The target is a DNA primase/polymerase bifunctional N-terminal domain-containing protein, or possibly one domain of it: MRSRTAWVRCDGKRPITLAGAPASSTDPGTWSGWSQVRRASAGDGFGTMLGDGLGCWDLDHFDDQGARAFIDRIDEPIIFAERSVSGHGFHIFVRTDEAPGRRTGNIEFYSRHRFIRVTGDQFV

The starting design is a 63-residue helical minibinder: MYADLSAAERYRRYVAILSRLAGRRMSAEEQLDWAEFLLGWRTEEGEEALYRLLEAAEAEEEQ

The site centres on a hydrophobic stretch of the target, I78 to A81, running from a loop into a strand. Binder helix 1 lies against this stretch and the target's Q122 to V124, while helix 2 extends from it towards the target's W34 and R38. All structures and outcomes here are computed, and none has experimental support. Each mutant is built on the template, meaning the best design so far, and compared with it.

## Mutant 1: position 36

E to D at position 36, in helix 2, is predicted to be harmless. The glutamate only grazes target S3, whereas the shorter aspartate hydrogen-bonds to the backbone of target M1 and R2. Binder Y11 meanwhile loses its hydrogen bond to target Q122. With no net gain, the template stays.

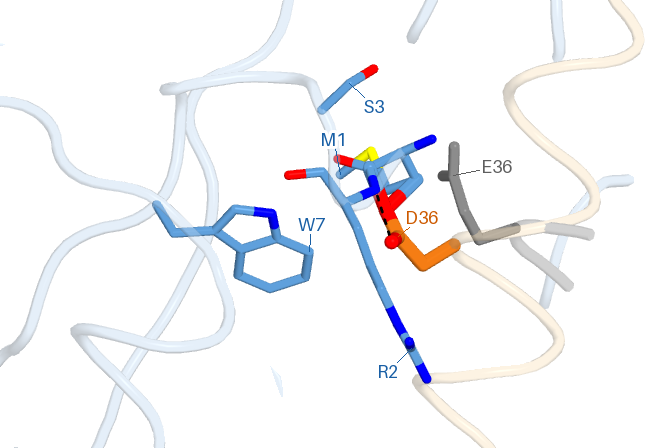
E to D at position 36, with the old side chain gray, the new one orange and target M1, R2, S3 and W7 blue. Throughout, dashed lines are the polar contacts of just the one model drawn; only those that persist from model to model count as bonds in the text.

## Mutant 2: position 33

D to L at position 33, in helix 2, scores level with the template and is not kept. Both side chains merely brush target W34, so leucine apparently finds little surface to bury.

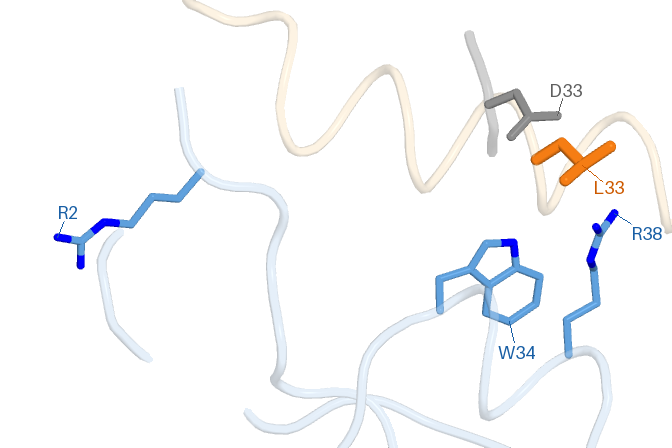
D to L at position 33, with target R2, W34 and R38.

## Mutant 3: position 14

With Y to R at position 14, in helix 1, predicted binding is far stronger. Tyrosine has no lasting target contact, but arginine hydrogen-bonds to the backbone of target I78 and I79. Its long reach and hydrogen-bond donors probably suit exposed carbonyls there. Binder E36 and F37 also gain contacts with target R4 and M1, respectively. This mutant becomes the template.

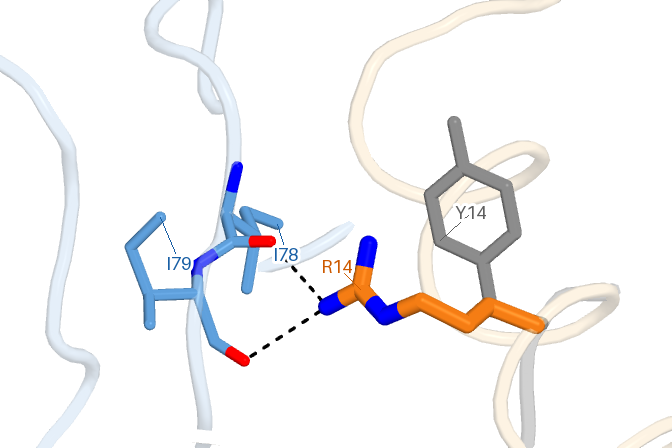
Y to R at position 14, with target I78 and I79.

## Mutant 4: position 7

A to P at position 7 is predicted to be tolerated. Alanine rests against target I78, and the proline ring extends that contact to D75 and E76. Proline is often comfortable this early in a helix, but the extra contact brings no clear advantage, and the template keeps alanine.

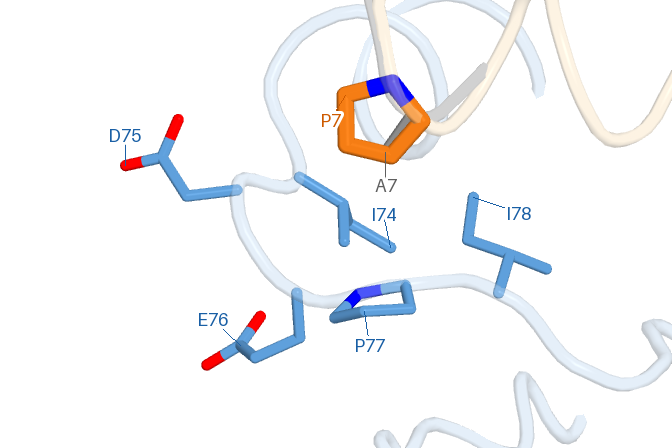
A to P at position 7, with target I74 to I78.

## Mutant 5: positions 33 and 42

D to Y at position 33 with R to W at position 42 gives a poorer predicted binder. In the current template, binder D33 hydrogen-bonds to target W34 and pairs with R38, while binder R42, in the loop after helix 2, forms a salt bridge with target D52. Tyrosine hardly reaches W34, and tryptophan settles against target P77, I79 and R95. Losing the charge pairs may be the cost, though neither edit can be singled out.

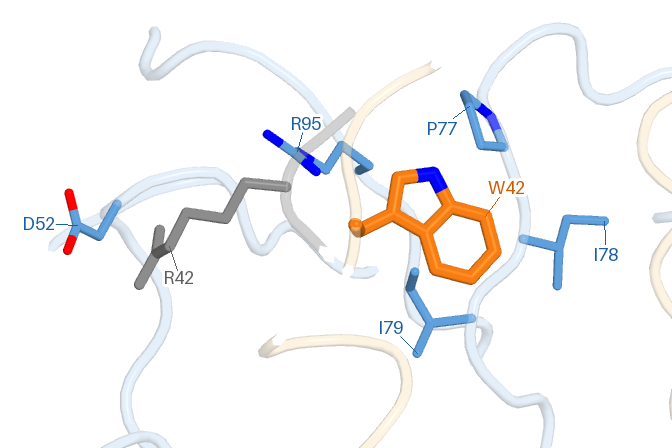
R to W at position 42, with target D52, P77, I79 and R95.

## Mutant 6: positions 15 and 39

V to L at position 15 plus L to E at position 39 is predicted to be severely damaging. Binder V15, in helix 1, touches target Q122 and V124, and binder L39, in helix 2, nestles against target R4, L54 and I79. The mutant cannot be placed reliably, so its contacts are unknown. Burying a charge at position 39 is a plausible cause, but crowding at 15 could contribute.

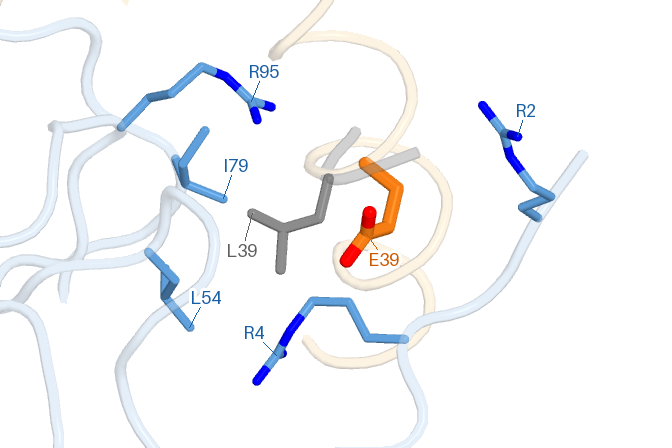
L to E at position 39, overlaid on the template's pose, with target R4, L54 and I79.

## Mutant 7: position 11

Y to Q at position 11, in helix 1, scores far below the template. Tyrosine lies among target I78, F80, A81 and V124, hydrogen-bonding to Q122 and the backbone of A81 and F123. No dependable arrangement emerges with glutamine, which can hydrogen-bond but presumably lacks the reach and broad ring to fill this space.

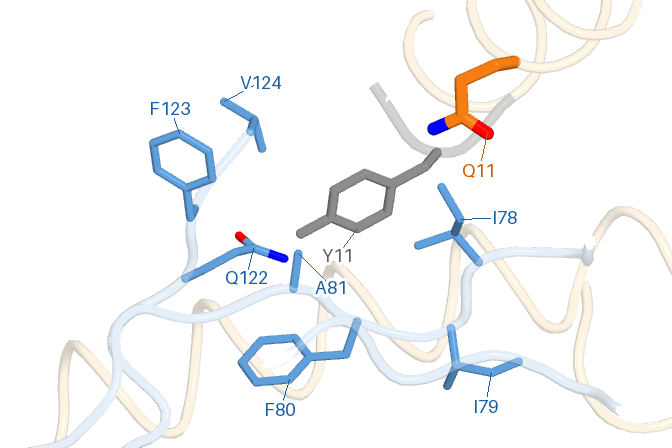
Y to Q at position 11, overlaid on the template's pose, with target I78 to A81 and Q122 to V124.

## Mutant 8: position 28

A to S at position 28, in helix 2, is predicted to be harmful. Serine keeps alanine's contact with target G120 and adds a hydrogen bond to its backbone. Binder Y11 loses its bond to target Q122, but that loss is tolerated in mutants 1 and 4, so the contacts do not explain the decline.

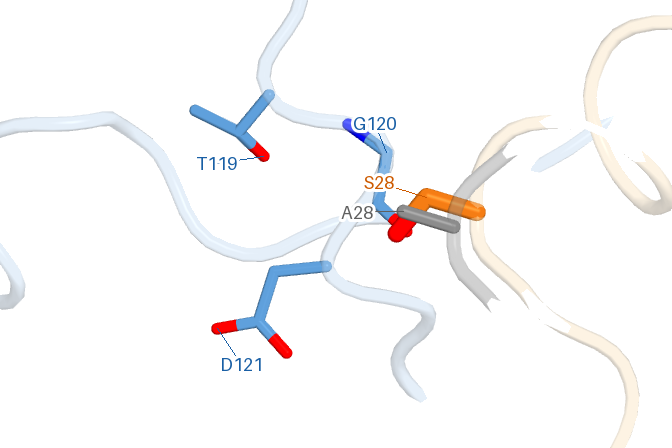
A to S at position 28, with target T119, G120 and D121.

## Mutant 9: positions 7 and 39

Combining A to G at position 7 with L to I at position 39 makes predicted binding weaker. Glycine gives up most of alanine's contact with target I78, while isoleucine retains leucine's target neighbours, R4, L54 and I79. Both new residues favor helices less than those they replace, so either could be responsible.

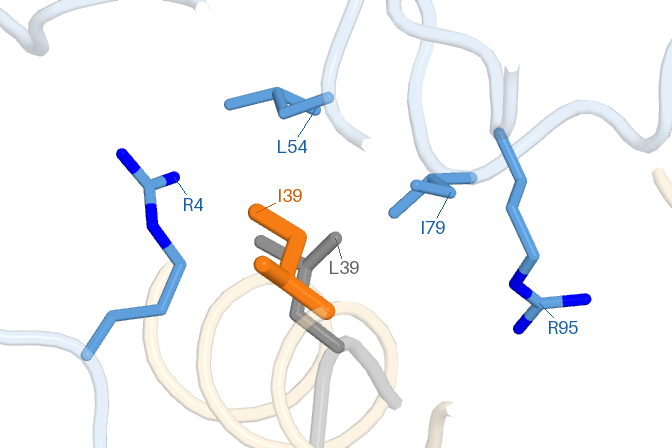
L to I at position 39, with target R4, L54, I79 and R95.

## Mutant 10: positions 8 and 32

A to M at position 8 with L to W at position 32 scores below the template. In helix 1, methionine adds target I78 and V124 to alanine's contact with I71. In helix 2, leucine fits among target W34, F46, F80, V118 and G120; tryptophan keeps only F80 of these and turns towards W7, L54, I79 and F93. Binder R12 and D33 lose their salt bridges, suggesting that the added bulk unsettles both helices.

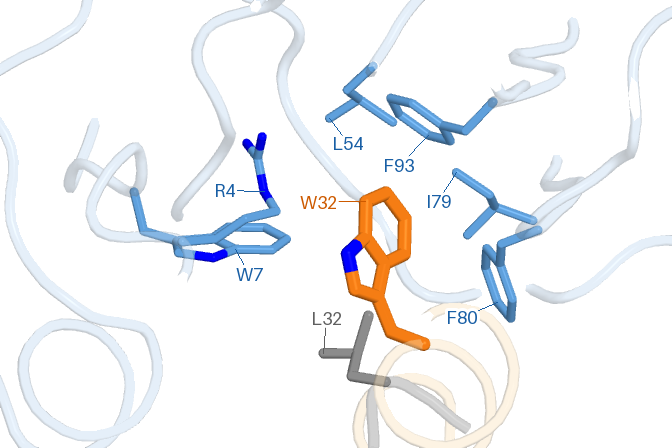
L to W at position 32, with the old binder overlaid on the new pose beside target W7, L54, F80 and F93.

## Mutant 11: position 14

R to I at position 14 yields a poorer predicted binder. The isoleucine side chain cannot replace arginine's hydrogen bonds to the backbone of target I78 and I79 and, like the original tyrosine, finds no stable partner. This supports the idea that the position needs a long hydrogen-bond donor.

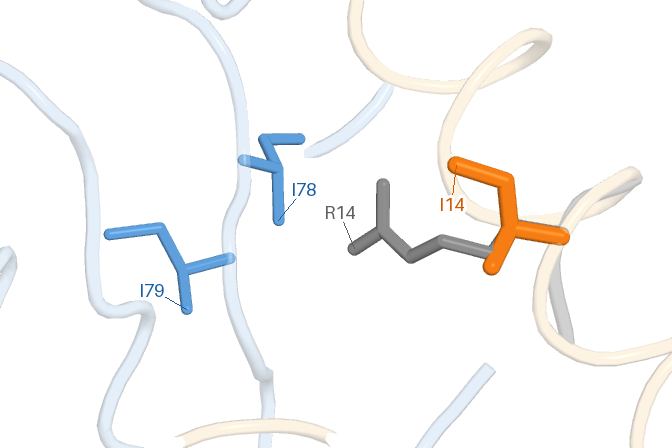
R to I at position 14, with target I78 and I79.

## Mutant 12: position 28

A to Y at position 28 is predicted to be damaging. Where alanine meets only target G120, tyrosine also reaches W34, F80 and V118 and hydrogen-bonds to E82. However, the binder shifts, and its Y11 and V15 lose touch with target V124. Taken with the serine result, this suggests a spot suited to a small, nonpolar side chain.

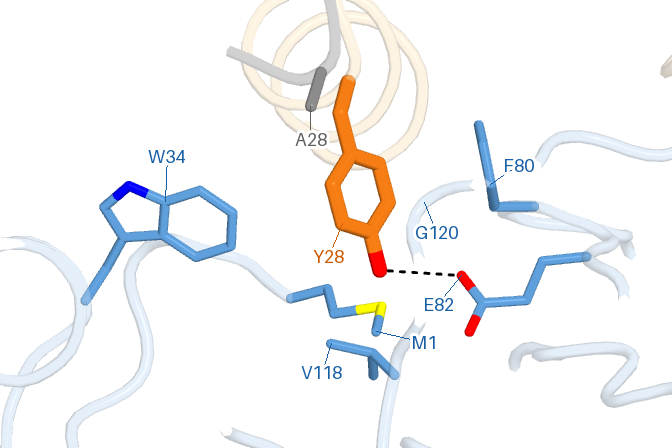
A to Y at position 28, with the old binder overlaid on the new pose beside target W34, F80, E82 and G120.

## Mutant 13: positions 15 and 42

With V to Y at position 15 and R to N at position 42, predicted binding is much weaker. The modelled complex is too uncertain to read. Tyrosine may be too large for valine's place against target Q122 and V124, and neutral asparagine cannot keep the salt bridge to target D52. Their effects cannot be separated.

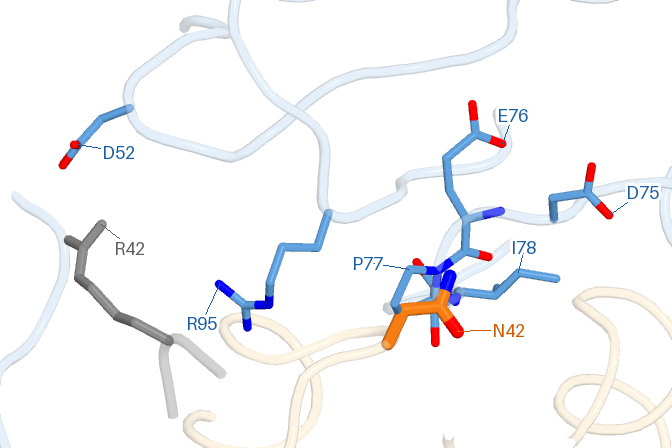
R to N at position 42, overlaid on the template's pose, with target D52, D75 to I78 and R95.

## Mutant 14: positions 7 and 35

A to P at position 7 together with A to F at position 35 is predicted to be advantageous. Proline again meets target D75, E76 and I78. At position 35, in helix 2, alanine touches only target F80, whereas phenylalanine occupies a hydrophobic pocket of W7, L54, I79, F80 and F93. Since proline alone makes no clear difference on this template, filling the pocket probably supplies the gain. Both edits enter the template.

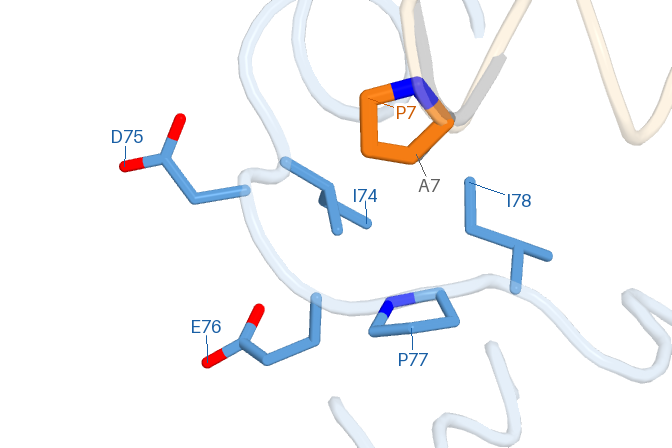
A to P at position 7, with target I74 to I78.

## Mutant 15: positions 35 and 42

F to W at position 35 plus R to H at position 42 scores far below the new template. Tryptophan stays in the pocket but trades target L54 for V118, and binder L39 also loses L54. Histidine rests against target R95, giving up arginine's bonds to D52. An oversized ring, the missing salt bridge or both may account for the drop.

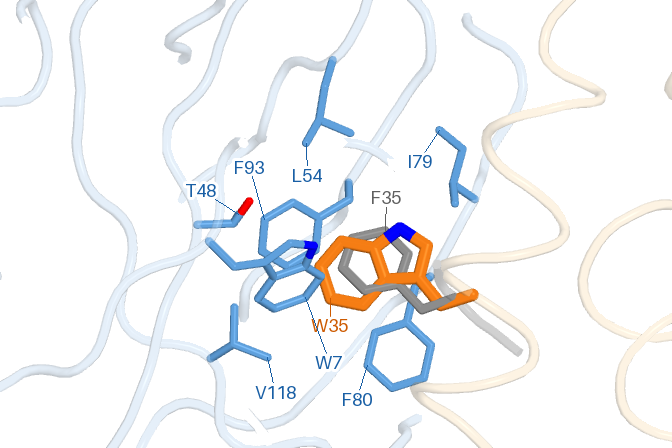
F to W at position 35, with target W7, L54, I79, F80, F93 and V118.

## Mutant 16: positions 29 and 40

E to D at position 29 with G to F at position 40, both in helix 2, is predicted to be harmful, so the template stands. Aspartate keeps the salt bridge to target R38 but loses glutamate's packing against it. Phenylalanine covers target M1, which glycine scarcely reaches, while binder F37 loses that contact. Either loss might matter.

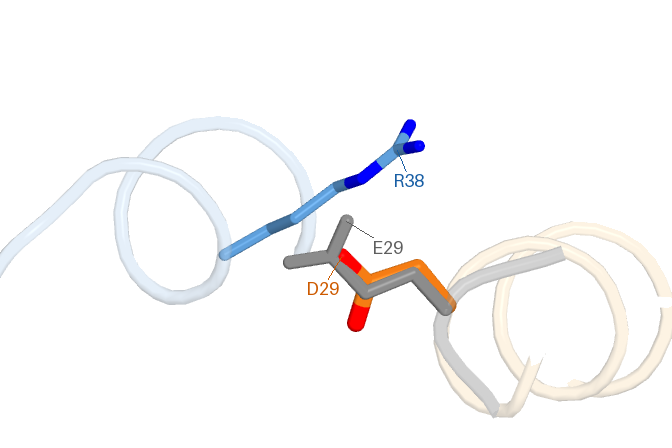
E to D at position 29, with target R38.

## What the target wants

The best design is mutant 14, which scores far above the start and has a confidently predicted interface. It carries A to P at position 7, Y to R at position 14 and A to F at position 35: MYADLSPAERYRRRVAILSRLAGRRMSAEEQLDWFEFLLGWRTEEGEEALYRLLEAAEAEEEQ

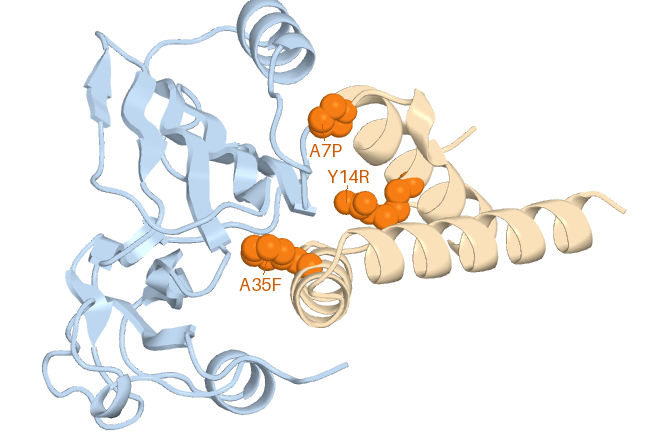
The final complex, with the target pale blue, the binder pale orange and the side chains that differ from the start as orange spheres.

The predictions favor a binder that satisfies the target's backbone around I78 to A81 while covering the hydrophobic surface beside it. On binder helix 1, that means tyrosine at 11 for both packing and hydrogen bonds, and arginine at 14 to reach the backbone. Position 7 accepts alanine or proline. On helix 2, they favor phenylalanine in the pocket at 35 and a small, nonpolar alanine at 28.

Paired edits give less certain support for a compact valine at 15, leucines at 32 and 39, acidic residues at 29 and 33 facing target R38, and arginine at 42 facing target D52. With the same caution, the things to avoid are charge at 39, tryptophan at 32 or 35, and extra bulk at 15. A larger side chain often touches more of the target yet scores lower, apparently because it displaces contacts that already fit.